Designing a minibinder for a Nocardia MmcQ/YjbR family protein

How can a small helical protein cover a surface where exposed aromatic rings lie among acidic and basic side chains? Rings favor nonpolar company, while charges need water or an opposite charge. This is the problem posed by our target, a MmcQ/YjbR family DNA-binding protein from Nocardia.

Target sequence: MTATGDDVRSYALALPATTEEFAWGMPIFKVERRLFLTLPEDETSMAVRCPVVDRDELVQAEPDKFWIAGHEANNPWVRVRLAALDDLAEMRDIVLDSWRLAAPASLVADTVEAS

Starting 88-residue binder: SSDLETEAEKEEVLLDAMNYMKSNMKYFEDLMKKGKGNKPSKKKTKNMVDGTKSEKKDMEEIAAEMKNPPKEVLEFLKEMEKFIKKYQ

Predicted complex (target, then binder):
Amino acid sequence: MTATGDDVRSYALALPATTEEFAWGMPIFKVERRLFLTLPEDETSMAVRCPVVDRDELVQAEPDKFWIAGHEANNPWVRVRLAALDDLAEMRDIVLDSWRLAAPASLVADTVEAS
Amino acid sequence: SSDLETEAEKEEVLLDAMNYMKSNMKYFEDLMKKGKGNKPSKKKTKNMVDGTKSEKKDMEEIAAEMKNPPKEVLEFLKEMEKFIKKYQ
């Protein structure tokens, strides 16, 4: 089952304190005022937070799924090709990891307890 | 938003936004320096300006909530305003 932009949007908006805005000509998603997810125009990909070391390892290991956008080369962000993901669960894990990196620590702790 | 609990959390959000925007603005400026056929489109320029305005507004709101907003963020907000005026 290939993840779509609608699947990403639905999951992201179900995460605590998450809002959708339109900026940069695209949907963007913030948790408590901190950007963690974007859906570029055709919604065949998404951008998420990922530490630079982990990002470089992902791109090396699975270049069909992950790449680095030129404007994000020096930022801890990775691009994800949605059609290349194995299933919706993989998409959700990637989005959740980005949300956890952006969210305040107290909110992350509460979410772990609730889930 | 109302759930940022400490000055340290607000500072982290501001520095993160500043670093992200520095990278985006530098990339855009580099594209604008390229030859005629490689410059960003009118639509991409508008989207960049609007995105920069959105981030500047958010950063200003957080900074206004702080007792001691980082000086480098306040200086960068001025750079964002110059960028907006240059390309709008």
């Amino acid at each position: 089952m290939t993840a779509t932009g609608d699947d990403v949007r639905s999951y992201a908006l179900a995460l605590p304190a998450t809002t959708e805005e339109f900026a940069w000509g695209m949907p963007i998603f913030k948790v408590e005022r901190r950007l963690f997810l974007t859906l570029p125009e055709d919604e065949t990909s998404m951008a998420v937070r990922c530490p630079v070391v982990d990002r470089d390892e992902l791109v090396q290991a699975e270049p069909d799924k992950f790449w680095i956008a030129g404007h994000e080369a020096n930022n801890p962000w990775v691009r994800v090709r949605l059609a290349a993901l194995d299933d919706l669960a993989e998409m959700r894990d990637i989005v959740l990891d980005s949300w956890r990196l952006a969210a305040p620590a107290s909110l992350v702790a509460d979410t772990v307890e609730a889930s | 938003s109302s759930d940022l609990e400490t000055e340290a959390e607000k500072e982290e959000v501001l520095l993160d936004a500043m670093n992200y925007m520095k990278s985006n603005m530098k990339y855009f400026e580099d594209l604008m320096k390229k030859g005629k056929g490689n410059k960003p489109s009118k639509k991409k320029t508008k989207n960049m300006v609007d995105g920069t305005k959105s981030e500047k507004k958010d950063m200003e709101e957080i900074a206004a909530e702080m007792k001691n907003p980082p000086k480098e963020v306040l200086e960068f907000l001025k750079e964002m305003e110059k960028f907006i005026k240059k390309y709008q």

All structures and effects on binding are inferred by computation, not measured. Edits are always to the binder, and each mutant is built on and compared with the baseline, the best design so far. Every mutant carries two edits, so neither can take sole credit or blame.

Which is predicted to bind more tightly, M21→Q/E61→A or the baseline?

Result: Neither; they look equivalent, and the baseline stays. In helix 1, residue 21 trades nonpolar contact with target W24 for a hydrogen bond to it, perhaps an even exchange. E61, in helix 2, only grazed target R33.

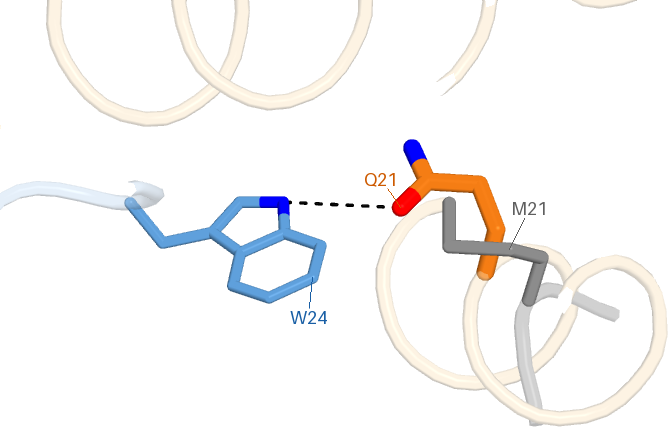
M21→Q beside target W24, with the old side chain gray, the new one orange and the target blue. Each close-up shows one of several predicted models, with close polar atoms joined by dashes; the text counts only contacts that most of the models share.

What does D3→S/G51→W do to predicted affinity?

Result: It reduces it. Loop residue 3 escapes the like charge of target E32 and meets P104. In helix 2, W51 reaches target A23, W24 and I28, but binder M21 loses target W24 and binder Y20 loses target W77. The large ring may displace existing contacts.

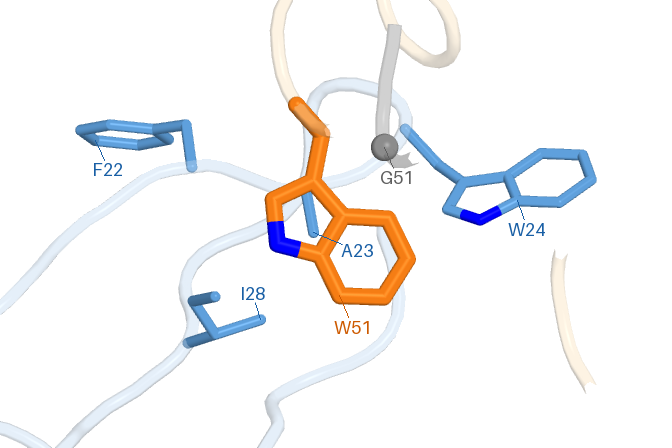
G51→W with target F22, A23, W24 and I28.

How does S1→Y/I62→L affect the computed favorability of binding?

Result: It goes down. The terminal residue loses a marginal contact with target E32. In helix 2, isoleucine lay against target R33, which leucine hardly reaches, so side-chain shape may matter here.

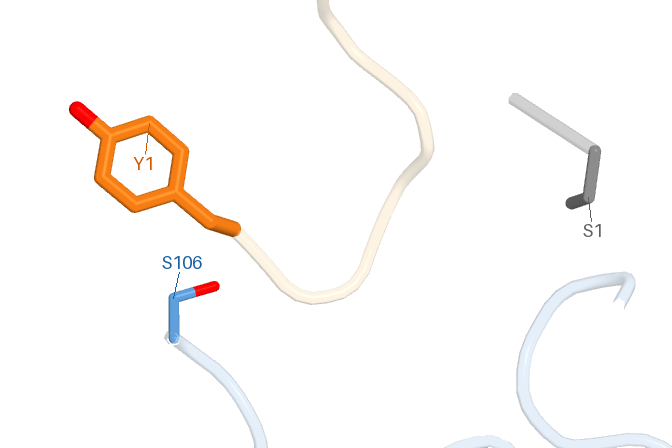
S1→Y near target S106, with the old binder laid onto the new pose.

How would you describe the predicted impact of S1→M/G51→F?

Result: Strongly negative. M1 finds no lasting partner. F51 touches target A23 and I28, but binder M21 again loses target W24, suggesting that a ring crowds the space glycine leaves open.

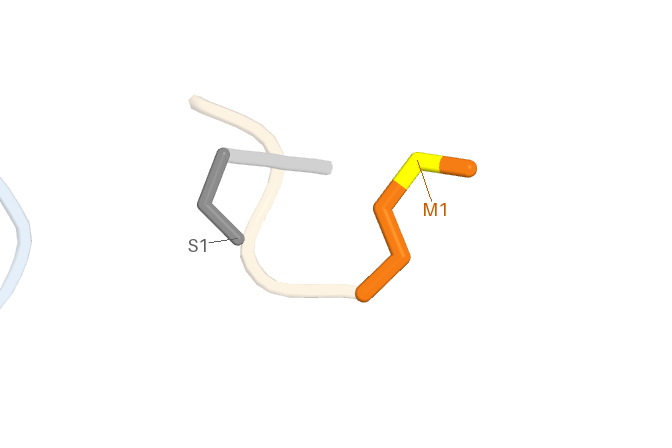
S1→M, with the old binder laid onto the new pose and no target residue close enough to draw.

Is S1→D/Y27→H expected to make a weaker binder?

Result: Yes. D1 makes no stable contact. In helix 1, tyrosine covered target G70 and H71, while the smaller histidine keeps only H71. Salt bridges from binder E12 and E55 also disappear.

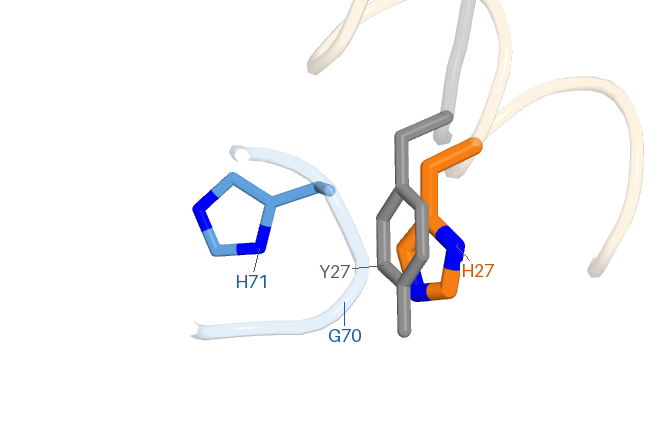
Y27→H with target G70 and H71.

How does S54→K/E55→I fare against the baseline in the prediction?

Result: It fares better and becomes the baseline. In helix 2, S54 only skimmed target E21 and A23; lysine lies along both and forms a salt bridge with E21, despite target K30 nearby. Residue 55 exchanges its salt bridge to K30 for nonpolar contact with target W24. Both new side chains plausibly complement their neighbors.

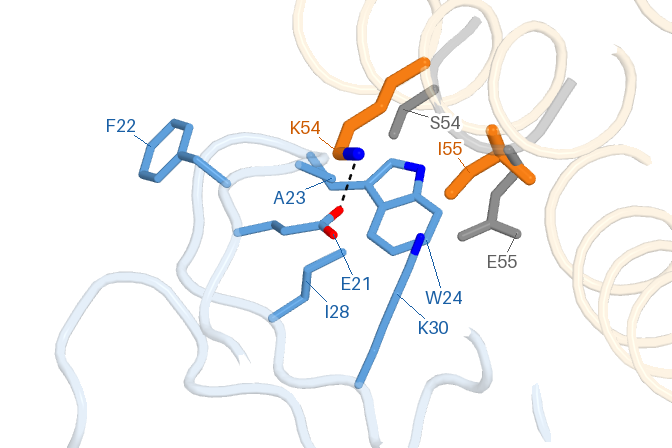
S54→K/E55→I with target E21, F22, A23, W24, I28 and K30.

Which should bind more tightly in the model, S2→M/I62→D or the baseline?

Result: The baseline. Loop residue 2 loses a faint contact with target E32. D62 forms a salt bridge with target R33, but binder E5 and E65 lose theirs, so the new charge may merely compete for the arginine.

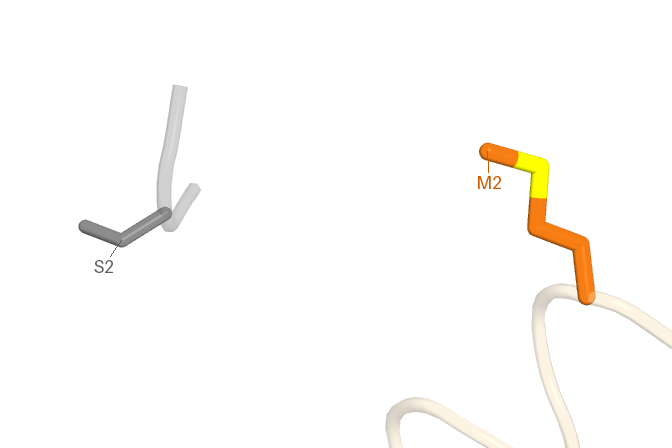
S2→M, with the old binder laid onto the new pose and no target residue close enough to draw.

What happens to predicted affinity with K54→R/D58→E?

Result: It drops sharply. Both helix 2 residues keep their salt bridges, to target E21 and K30 respectively. R54 adds a hydrogen bond to the backbone of target F22 but no longer lies against E21 and A23, and binder Y20 loses target W77. Preserving charge apparently does not preserve fit.

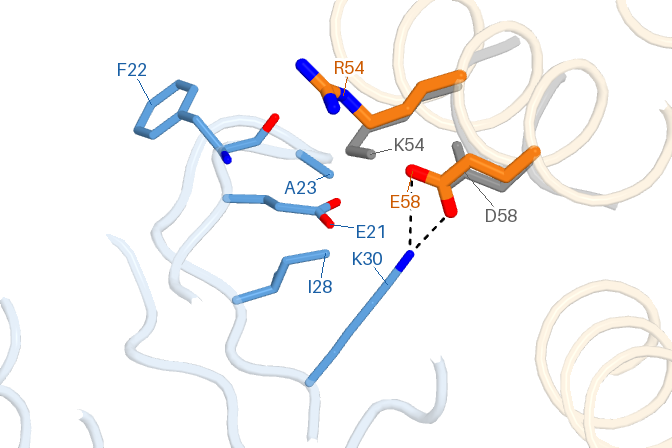
K54→R/D58→E with target E21, F22, A23, I28 and K30.

Does binding become more or less favorable in the model with V13→D/I62→Y?

Result: Less favorable. In helix 1, valine rested against target R33 and R34, whereas aspartate offers only a salt bridge to R34. Y62 keeps contact with R33, but binder E5 loses its bridge there. Covering the arginines' hydrocarbon stems may matter more than another charge pair.

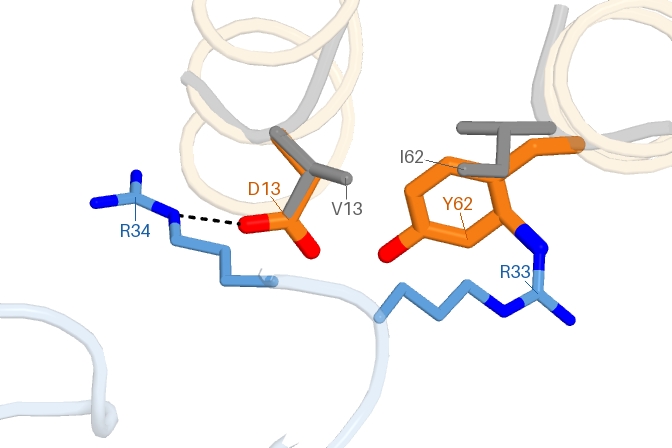
V13→D/I62→Y with target R33 and R34.

What impact is E5→I/D58→L predicted to have?

Result: A negative one. Loop residue 5 swaps its salt bridge with target R33 for contact with P104. L58 reaches target R33 and removes repulsion with E21, but gives up the bridge to K30, which may have helped offset that lysine's charge beside binder K54.

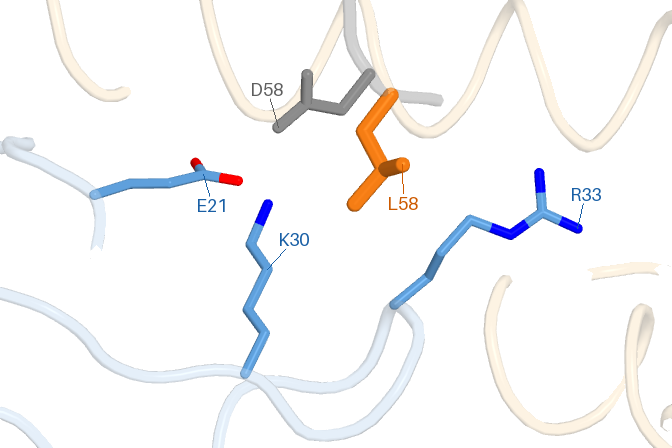
D58→L with target E21, K30 and R33.

Does E12→F/Y27→V weaken predicted binding?

Result: Yes, greatly. In helix 1, F12 leans on target R34 but cannot form glutamate's salt bridge. V27, like histidine earlier, holds target H71 without G70, suggesting that tyrosine's reach is useful.

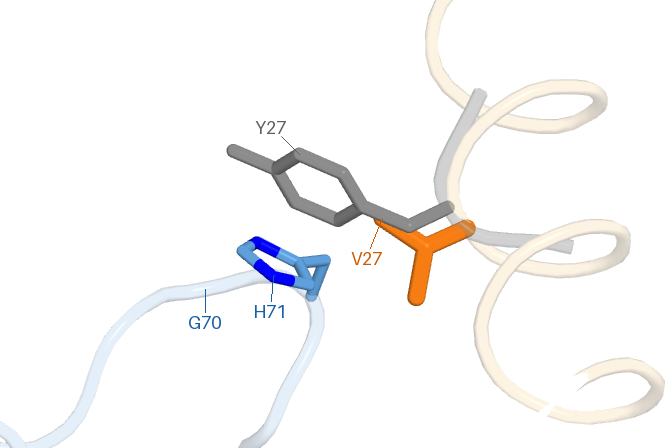
Y27→V with target G70 and H71.

How is S23→A/K54→S expected to fare?

Result: It fares worse. In helix 1, alanine lacks the hydroxyl that hydrogen-bonded to target N75. Serine at 54 is too short to keep lysine's contact with target A23 or its salt bridge to E21.

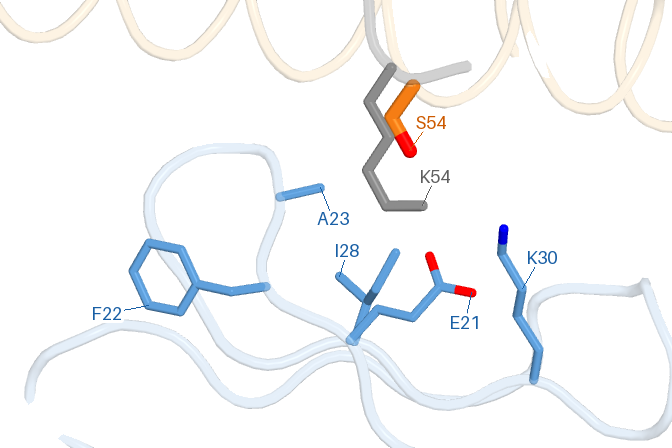
K54→S with target E21, F22, A23, I28 and K30.

Compare G51→Y/I62→E with the baseline: which has the tighter predicted binding?

Result: The baseline, by far. The mutant cannot be placed reliably on the target, so its contacts explain nothing. The outcome is consistent with the other aromatic replacements of G51.

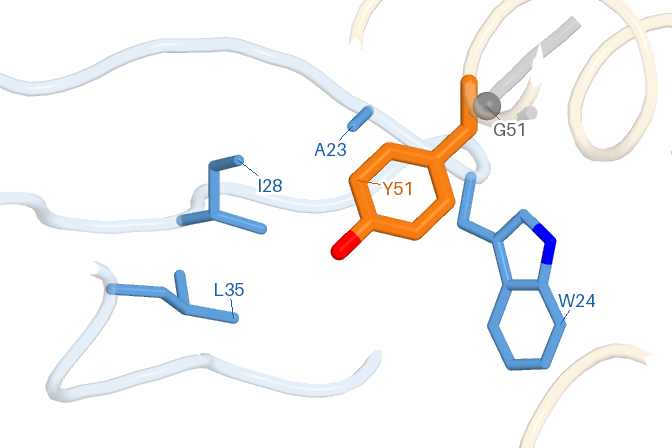
G51→Y with target A23, W24, I28 and L35.

What does N24→L/K44→E do to computed affinity?

Result: It raises it, and both edits carry forward. In helix 1, asparagine only brushed target W24 and H71, while leucine settles against both rings. Residue 44, in helix 2, has no steady partner before or after, so nonpolar packing is the likelier explanation.

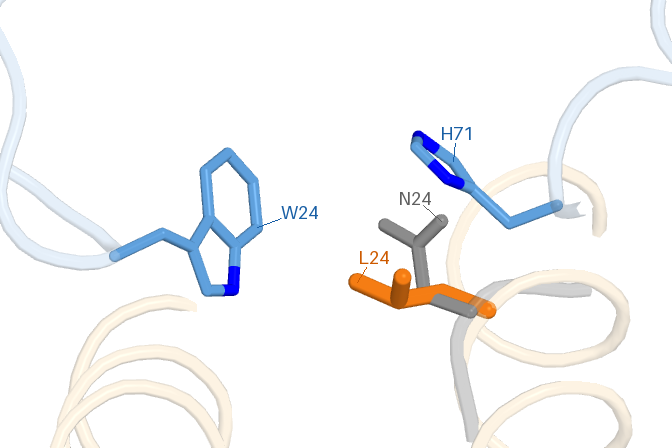
N24→L with target W24 and H71.

How is the predicted favorability of binding affected by E12→H/D16→N?

Result: It falls steeply. Helix 1 loses the salt bridge from E12 to target R34 and those from D16 to target R34 and R49. H12 makes no lasting contact and N16 scarcely reaches R49. These arginines seem to need an acidic partner.

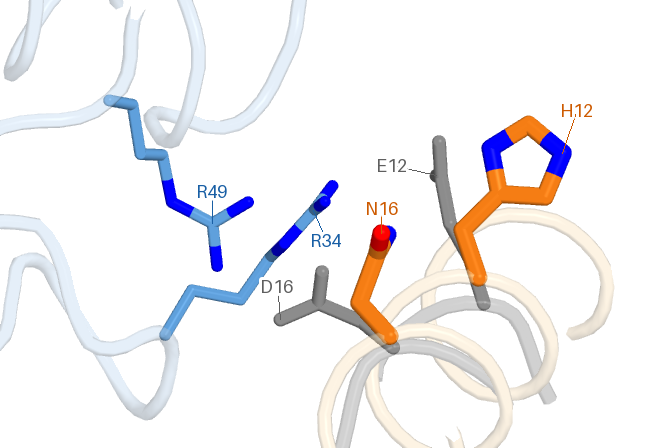
E12→H/D16→N with target R34 and R49.

How would you describe the modelled impact of E5→L/Y20→I?

Result: Positive; this becomes the baseline. Leucine replaces the loop's salt bridge to target R33 with packing against E32, R33 and P104. In helix 1, I20 keeps target W77 but gives up tyrosine's contacts with W24 and L35, while binder M21 regains target W24. A smaller residue may let its neighbors settle.

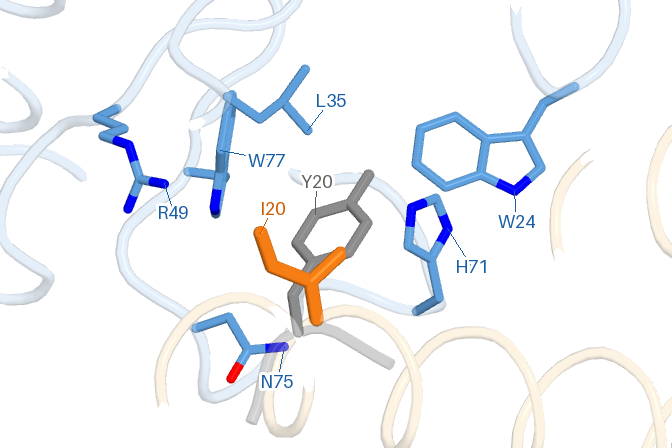
Y20→I with target W24, L35, R49, H71, N75 and W77.

Is I20→F/M21→V predicted to be a weaker binder?

Result: Yes. F20 keeps target W77 and restores contact with W24 and L35, but the short V21 hardly reaches W24. Methionine's contact may be worth more than those the ring adds.

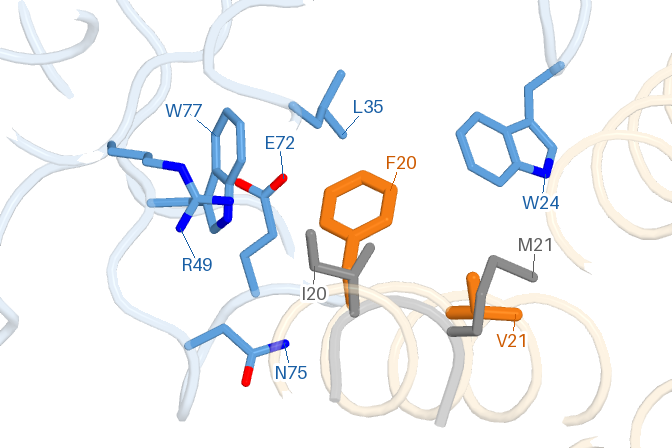
I20→F/M21→V with target W24, L35, R49, E72, N75 and W77.

How does D16→Y/K54→E fare in the prediction?

Result: Far worse. Y16 touches target R49 and P76 but forfeits the salt bridges to R34 and R49. E54 loses lysine's hold on target E21, F22 and A23, plausibly repelled by E21.

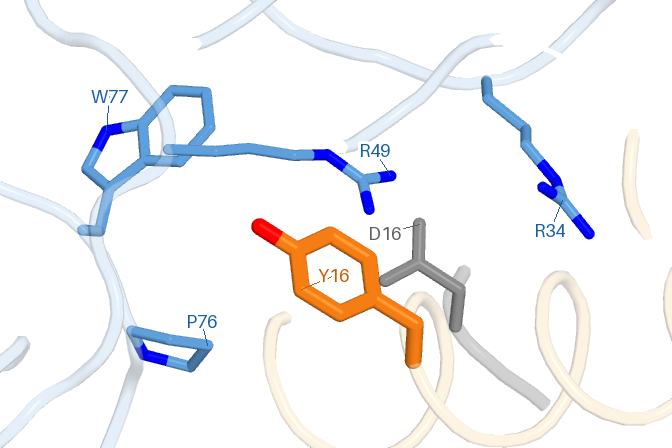
D16→Y with target R34, R49, P76 and W77.

The best design carries E5→L/Y20→I/N24→L/K44→E/S54→K/E55→I. It is predicted to bind far better than the start, with a confidently modelled interface.

Final sequence: SSDLLTEAEKEEVLLDAMNIMKSLMKYFEDLMKKGKGNKPSKKETKNMVDGTKKIKKDMEEIAAEMKNPPKEVLEFLKEMEKFIKKYQ

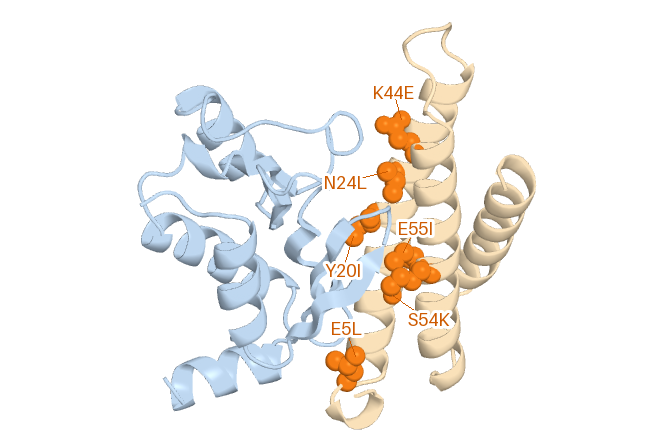
The final complex, with the target pale blue, the binder pale orange and the changed side chains as orange spheres.

What does this target want? The predictions favor flexible or branched nonpolar side chains at its rings: binder M21, L24 and I55 around target W24, and binder I20 against target W77. Binder Y27 spans target G70 and H71, and binder S23 hydrogen-bonds to target N75. Binder L5, V13 and I62 provide nonpolar cover around target R33.

Among charges, they favor binder D16 at target R34 and R49, binder K54 at target E21, and binder D58 at target K30. Binder K43 and E65 add salt bridges to target E41 and R33.

With the caution that edits came in pairs, they disfavor aromatic rings at binder position 51, smaller residues at 27, loss of the acid at 16, and replacement of K54 or I62. Changes at binder positions 1 to 3 bring no predicted gain, and an extra contact is no guarantee of improvement when existing ones are lost.